Q: What is the target, and what is the starting binder?

A: The target is a nucleic acid-binding protein from Dehalogenimonas formicexedens that contains a PIN domain, a fold common among RNA-cutting enzymes. The chain shown may be only one domain of it. The binder is a minibinder of 73 residues.

Target sequence: MVLDTDLLSSFAWVNRADILCAMFSKNMVVPEEVLVELQRIQHIFEKIQKCVSDGHMGTVEFITGSPEATEYFLLVDSGIYGSGEAACMAYLKHHPGTMGSNNLADVFNYCQQNTRRLITTCDILLEACRISFITRATANSIWEGMIRKRRRLPSSTFDGYLALKGIVL

Starting binder sequence: MRRKRTRRERRRSRPAIIRLLELAQQPEIDLREIVRQARKASLEQLRAFIRFFSKRNPEVAEAGRRVLEEVER

In silico complex, binder last:
């Protein structure tokens, strides 16, 4: 499970990184380039860094000369991807796993071409509801908080998202 | 980089960034050649290069920073 900057920050902005840790503990990898991007906003970085120091998230530092480092720079050079997205995709080209990202327009084709699954903030909240880790009411509250923090979501509410997708909980 | 570079500029930048990675792998680091290649890279590539090497090899990152300062003047 490799999570990009926008997805991690969305949960951190609403103080709900605990959902990621509960669902994916010890199965998350965060590239150093994602941590560097998170540092633009110190309190967001600190929340994710705490998940790392508590042992829920691993980190990866690409070795100079590795195929991951070369792929990372080629992806940055394309001009399509942010640094965090490029680091996640470069890792997943050479390692099994699922990409967590909200920027489907940019990353979908790369994940499909490399036979990698792609999940979003929305997929995570939906699954958390399905396994009863959070209630539907809690998911709506988190969704509202993310909208208030200017996170981009496909509907104004979680209930609206369920209706949009034809999902019955 | 918000503005897209021309095709000619992008072609020059791509060989430069791969060359920079090759130079940074050498047992002895040729900082003069790193500076020369860094001048050919796009600003976005140069910033990525500096970030990547800041912890891994501060001397290499500093060479990149000096070029970035030149170009942004």
């Amino acid at each position: 499970m490799v999570l990009d900057t926008d997805l991690l920050s969305s949960f951190a902005w609403v103080n709900r990184a605990d959902i990621l840790c509960a669902m994916f503990s010890k199965n998350m990898v965060v590239p150093e380039e994602v941590l560097v991007e998170l540092q633009r906003i110190q309190h967001i970085f600190e929340k994710i860094q705490k998940c790392v120091s508590d042992g829920h998230m691993g980190t990866v530092e690409f070795i100079t000369g590795s195929p991951e480092a070369t792929e990372y720079f080629l992806l940055v050079d394309s001009g399509i991807y942010g640094s965090g997205e490029a680091a996640c995709m470069a890792y997943l080209k050479h390692h099994p796993g699922t990409m967590g990202s909200n920027n489907l327009a940019d990353v979908f084709n790369y994940c499909q071409q490399n036979t990698r699954r792609l999940i979003t903030t929305c997929d995570i909240l939906l699954e958390a509801c399905r396994i009863s880790f959070i209630t539907r009411a809690t998911a709506n509250s988190i969704w509202e908080g993310m909208i208030r923090k200017r996170r981009r979501l496909p509907s104004s509410t979680f209930d609206g998202y369920l209706a949009l997708k034809g999902i019955v909980l | 980089m918000r503005r897209k570079r021309t095709r000619r500029e992008r072609r020059r930048s791509r060989p430069a960034i791969i060359r920079l990675l090759e130079l940074a792998q050498q047992p002895e680091i040729d900082l003069r050649e790193i500076v020369r290649q860094a001048r050919k890279a796009s600003l976005e590539q140069l910033r990525a290069f500096i970030r990547f090497f800041s912890k891994r090899n501060p001397e290499v990152a500093e060479a990149g920073r000096r070029v970035l300062e030149e170009v942004e003047r």

Q: How does the starting design sit on the target?

A: It lays two helices, 1 and 3, against a patch built mostly from the target's helical stretch A69 to S78 and the nearby loop E61 to G65, with E33 and V36 at the edge. The middle of the patch is greasy: the binder's I17, L21, A48 and F52 all pack on the target's F73, while I18 covers L74. F53 and Q25 rest on T64. Polar contacts surround this core. The binder's R14 forms a salt bridge with D77, Q45 hydrogen-bonds to D77, and R10 hydrogen-bonds to the backbone of D77 and S78. At the far end, R56 pairs with E33 and E61 and hydrogen-bonds to the backbone of F62.

Q: Are these structures and outcomes measured?

A: No. The structures are computed models, and every verdict below comes from predicted interface quality, not from affinity measured in a laboratory.

## Q45K

Q: How would you describe the impact of Q45K, a change in the middle of the binder's helix 3, on binding?

A: Negative, most likely. In the parent sequence, Q45 packs against the target's D77 and hydrogen-bonds to it. With K45, the model finds no dependable placement at the interface. Charge alone would suggest the reverse, since lysine is positive and D77 is negative, so the contacts leave this result unexplained. The parent sequence keeps Q45.

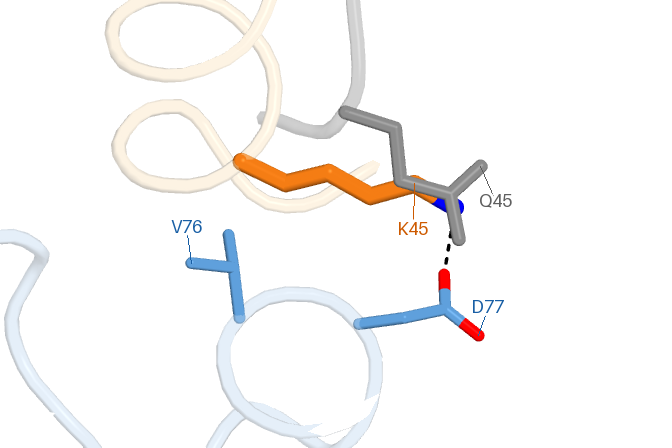
Close-up of Q45K, with the old side chain in gray, the new one in orange and the target's V76 and D77 in blue. Only one of the repeated predictions is pictured each time, with dashes for its possible hydrogen bonds; the text follows the consensus of the predictions, so the two can differ.

## I18Y

Q: Can I order I18Y, a change in the binder's helix 1, without worrying about losing binding?

A: Yes, binding should hold steady. I18 packs on the target's L74, and Y18 packs on T70 instead. One contact is traded for another, and tyrosine's ring and hydroxyl probably suit a threonine neighbor about as well as isoleucine suits a leucine. With no predicted gain, the parent sequence retains I18.

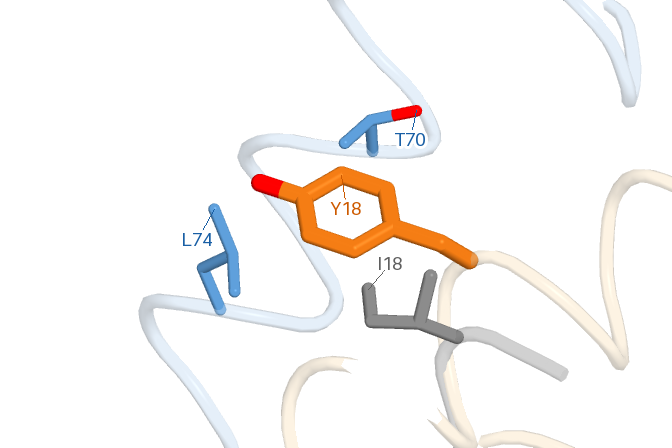
Close-up of I18Y, with the target's T70 and L74.

## R56K

Q: Does R56K, a change in a loop of the binder, strengthen how the binder holds onto the target?

A: No, binding stays roughly where it was, according to the prediction. R56 has salt bridges with the target's E33 and E61, packs on E61, and hydrogen-bonds to the backbone of F62. K56 keeps the packing and the salt bridge with E61 but loses the other two contacts. The likely reason for the small effect is that lysine preserves the positive charge facing E61. R56 stays in the parent sequence.

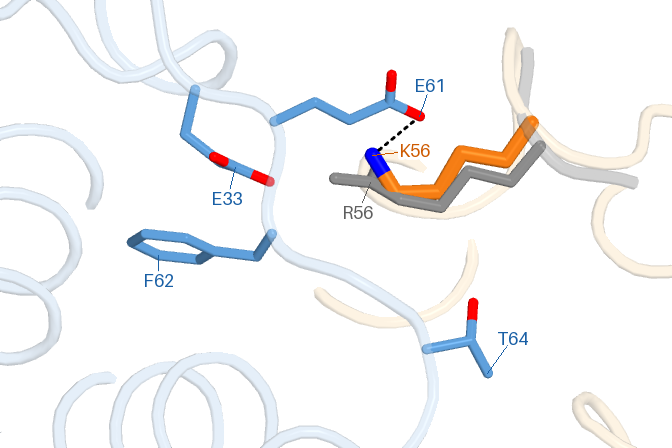
Close-up of R56K, with the target's E33, E61, F62 and T64.

## A48W

Q: How would you describe the impact of A48W, a change in the binder's helix 3, on binding?

A: Negative, most likely. A48 is a small residue packed on the target's F73. When W48 takes its place, the modelled interface is no longer reliable, and no contact can be assigned to the new side chain. Size is the probable problem: tryptophan is far bulkier than alanine, and this helix already lies close to the target. The parent sequence goes on with A48.

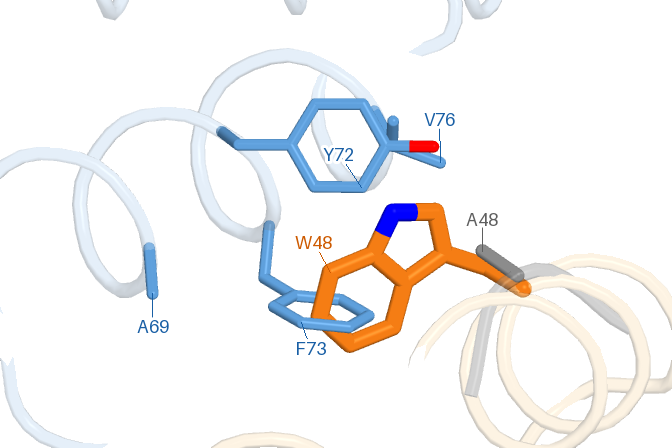
Close-up of A48W, the variant laid onto the earlier design's pose, with the target's A69, Y72, F73 and V76.

## I18L

Q: Can I order I18L, which returns to position 18 in helix 1, without worrying about losing binding?

A: Yes, binding should hold steady. The packing of I18 on the target's L74 gives way to a glancing touch on T70 by L18. As leucine and isoleucine are similar in size and equally nonpolar, a small effect is unsurprising. Together with I18Y, this variant suggests that the position tolerates different side chains. I18 remains in the parent sequence.

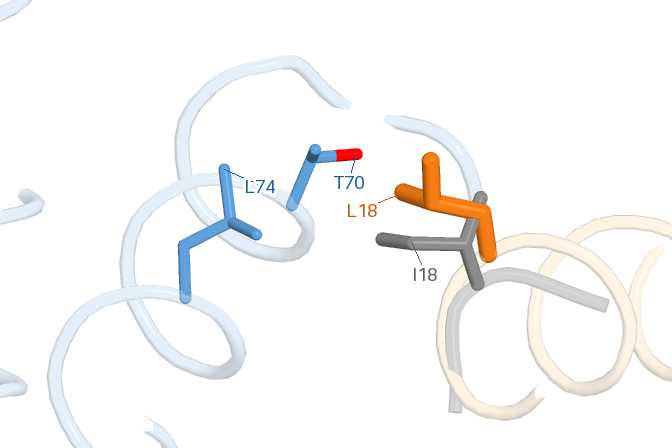
Close-up of I18L, with the target's T70 and L74.

## F52G

Q: Does F52G, a change in the binder's helix 3, strengthen how the binder holds onto the target?

A: No, binding gets weaker, by prediction. F52 is among the busiest residues in the interface, packing on the target's F62, A69, Y72 and F73. Glycine has no side chain with which to replace any of that, and the model no longer places the binder with confidence. The loss of a large aromatic surface from a greasy patch probably accounts for the drop. The parent sequence holds on to F52.

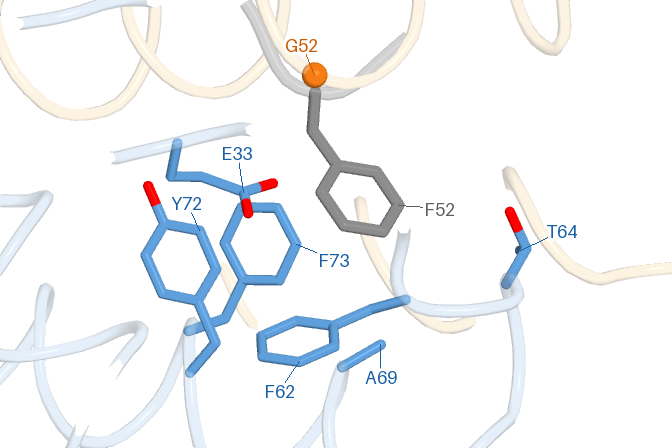
Close-up of F52G, the variant laid onto the earlier design's pose, with the target's E33, F62, T64, A69, Y72 and F73.

## R51Q

Q: How would you describe the impact of R51Q, a change next door in helix 3, on binding?

A: Positive, most likely. R51 only grazes the target's V36, Y72 and S83, whereas Q51 packs on V36. Elsewhere, the binder's A48 gains packing on V76. A plausible reason is that an uncharged side chain sits more comfortably beside nonpolar V36 than a charged arginine does. This change is carried forward, so the parent sequence now has Q51.

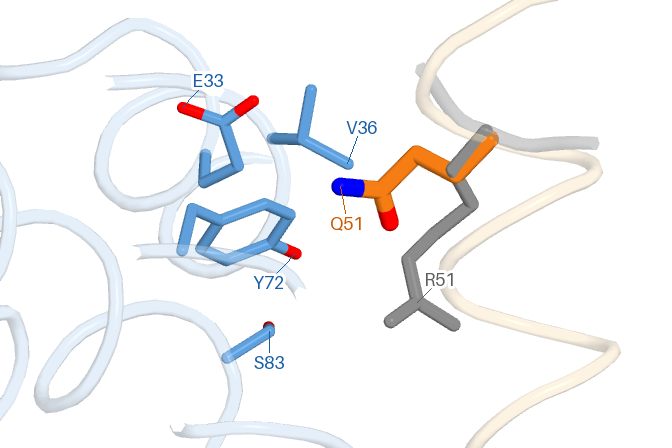
Close-up of R51Q, with the target's E33, V36, Y72 and S83.

## F53T

Q: Can I order F53T, a change in the binder's helix 3, without worrying about losing binding?

A: No, binding likely drops, and by a large margin. F53 packs on the target's T64, and T53 leaves the model without a trustworthy interface. Threonine is smaller and lacks the aromatic ring, so it probably cannot cover the same surface. The size of the predicted loss is striking for a residue with a single listed partner. F53 is retained in the parent sequence.

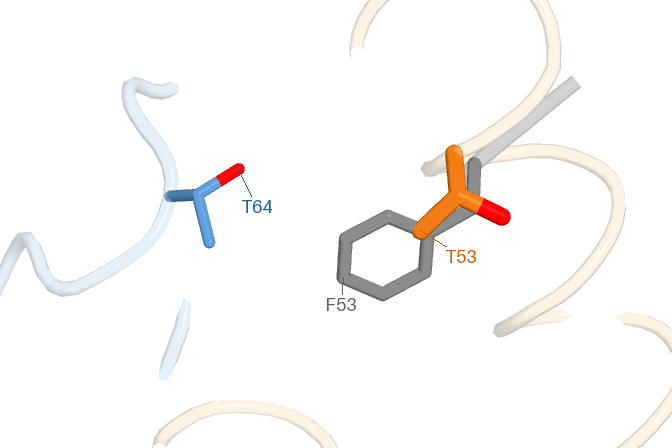
Close-up of F53T, with the target's T64.

## R56Q

Q: Does R56Q, a second change at the loop position 56, strengthen how the binder holds onto the target?

A: No, binding gets much weaker in the prediction. In the current parent sequence, R56 packs on the target's E61, forms a salt bridge with it, and hydrogen-bonds to the backbone of F62. No firm pose emerges with Q56. Glutamine is polar but neutral, so it cannot form the salt bridge. Since R56K keeps that charge and roughly holds its ground, the positive charge seems to be what matters here. The parent sequence keeps R56.

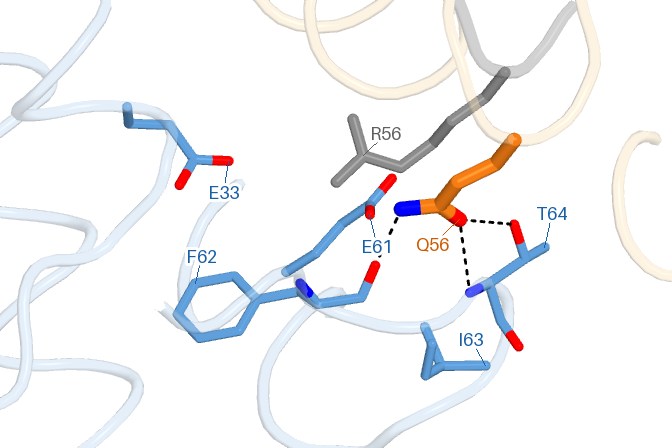
Close-up of R56Q, with the target's E33, E61, F62, I63 and T64.

## P15R

Q: How would you describe the impact of P15R, a change in the binder's helix 1, on binding?

A: Positive, most likely, and strongly so. P15 packs on the target's D77, yet R15 makes no lasting contact of its own. The gains appear elsewhere in the binder: R5 forms a salt bridge with D77 and hydrogen-bonds to its backbone, and S13 hydrogen-bonds to D77. In exchange, I17 loses its packing on D77, and I18 loses F73 and L74. The new polar contacts with acidic D77 may outweigh those losses, though the contacts don't show how a change at position 15 brings them about. The parent sequence now carries R15 along with Q51.

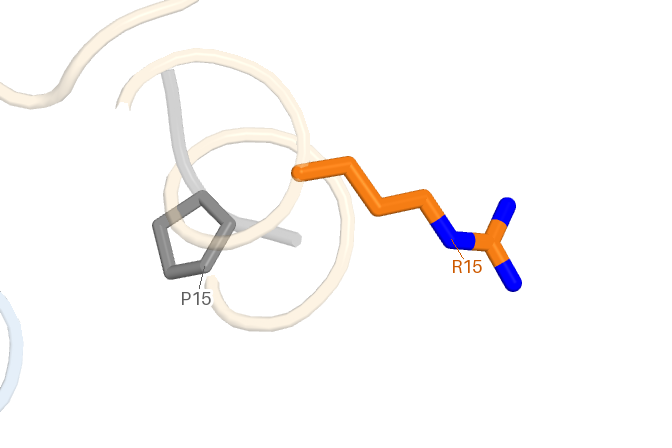
Close-up of P15R, the old binder laid onto the new pose, with no target residue close enough to be drawn.

## R5M

Q: Can I order R5M, a change in the loop ahead of helix 1, without worrying about losing binding?

A: No, binding likely drops sharply. R5 holds the target's D77 through a salt bridge and a hydrogen bond to its backbone, while M5 hardly reaches D77. The binder's S42 also loses its hydrogen bond to D77. Q45 picks up packing on F73 and a hydrogen bond to that residue's backbone, but this evidently doesn't compensate. Methionine has no charge to offer an aspartate, which is the likeliest reason. R5 stays in the parent sequence.

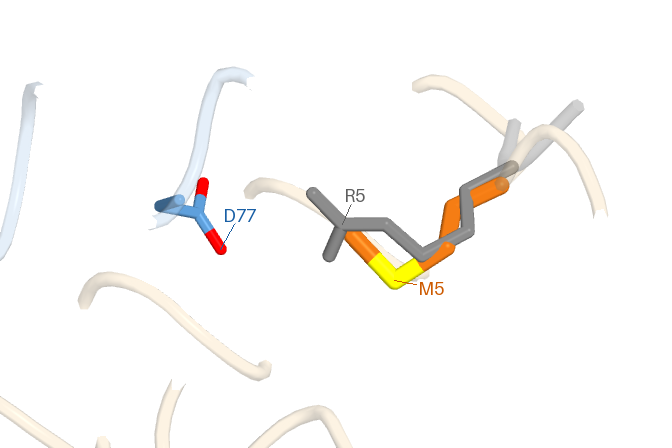
Close-up of R5M, with the target's D77.

## Q45A

Q: Does Q45A, another change at position 45 in helix 3, strengthen how the binder holds onto the target?

A: Yes, it strengthens binding, by prediction. In the current parent sequence, Q45 packs on the target's D77 but no longer hydrogen-bonds to it. A45 still packs there, and I17 regains packing on D77. With no hydrogen bond at stake, the smaller, nonpolar side chain probably gives up little. The parent sequence takes on A45, alongside Q51 and R15.

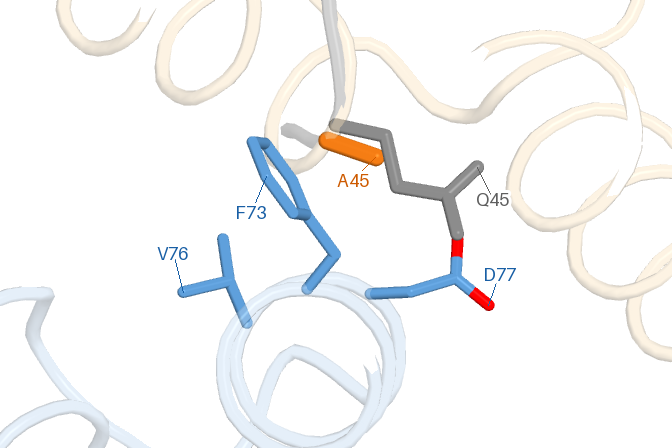
Close-up of Q45A, with the target's F73, V76 and D77.

## A24V

Q: How would you describe the impact of A24V, a change toward the end of the binder's helix 1, on binding?

A: Negligible, most likely. A24 and V24 alike make only faint contact with the target's T64, and I17 loses its packing on F73. Valine is only slightly larger than alanine, so it probably adds too little to matter at this margin. A24 remains in the parent sequence.

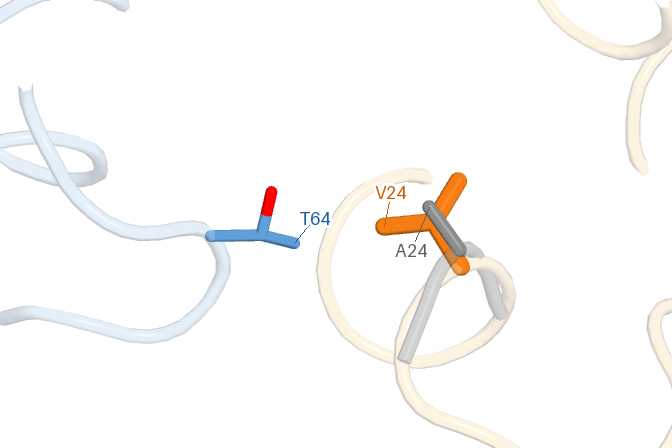
Close-up of A24V, with the target's T64.

## E44Y

Q: Can I order E44Y, a change in the binder's helix 3, without worrying about losing binding?

A: Yes, binding should hold steady. E44 packs on the target's V76, and Y44 does the same while also reaching G79. Glycine offers no side chain to pack against, so the extra contact is probably worth little. The parent sequence stays with E44.

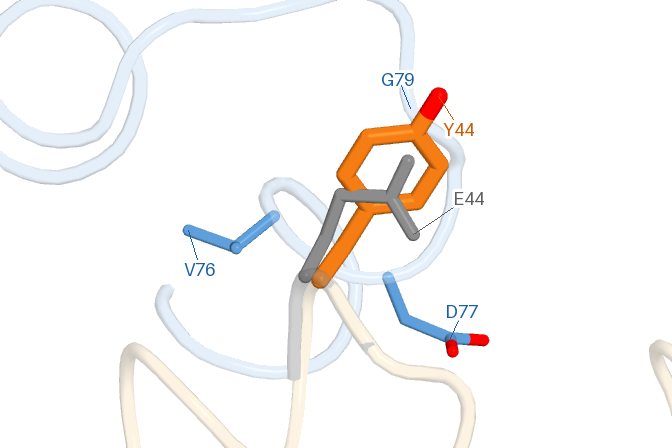
Close-up of E44Y, with the target's V76, D77 and G79.

## Q51L

Q: Does Q51L, a further change at position 51 in helix 3, strengthen how the binder holds onto the target?

A: No, binding stays roughly where it was, as far as the model can tell. Q51 packs on the target's V36, a contact that L51 does not keep steadily, while R5 adds packing on D77. Leucine's nonpolar character might be expected to suit V36, so the lost contact is not explained. Both side chains are uncharged, which may be why they come out alike. Q51 stays.

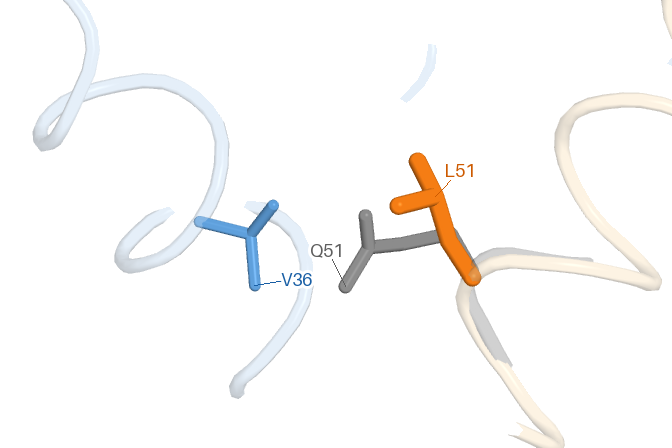
Close-up of Q51L, with the target's V36.

## The final design

Q: Which design is the overall best?

A: It is the parent sequence with three changes from the start: R51Q, P15R and Q45A. Its interface is modelled with confidence, and its predicted binding is far better than that of the starting design.

Final binder sequence: MRRKRTRRERRRSRRAIIRLLELAQQPEIDLREIVRQARKASLEALRAFIQFFSKRNPEVAEAGRRVLEEVER

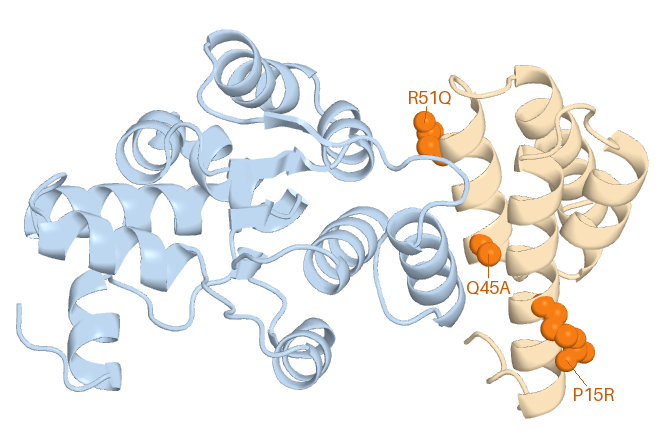
The whole final complex, with the target in pale blue, the binder in pale orange and the side chains that differ from the start as orange spheres.

## What this target wants from a binder

Q: Which positions carry the interface, and what does each need?

A: The predictions favor aromatic side chains at 52 and 53, where F52 covers the target's F62, T64 and F73, and F53 covers T64. Position 56 needs a positive charge facing E61: arginine and lysine come out about level, but glutamine fails badly. Position 5, once R15 is present, favors arginine for D77, which S13 and S42 also hydrogen-bond. I17 and L21 add greasy packing on F73, though neither was varied.

Q: What should be avoided, and where is there freedom?

A: Tryptophan at 48 is disfavored, where small alanine fits against Y72, F73 and V76. At 45, alanine is favored over glutamine, while lysine did poorly in the original background. Position 51 seems to prefer an uncharged residue, with glutamine and leucine similar. Positions 18, 24 and 44 accept the changes tried with little predicted effect. Arginine at 15 is strongly favored over proline, but its benefit appears through other residues, so that lesson may not transfer to a different binder.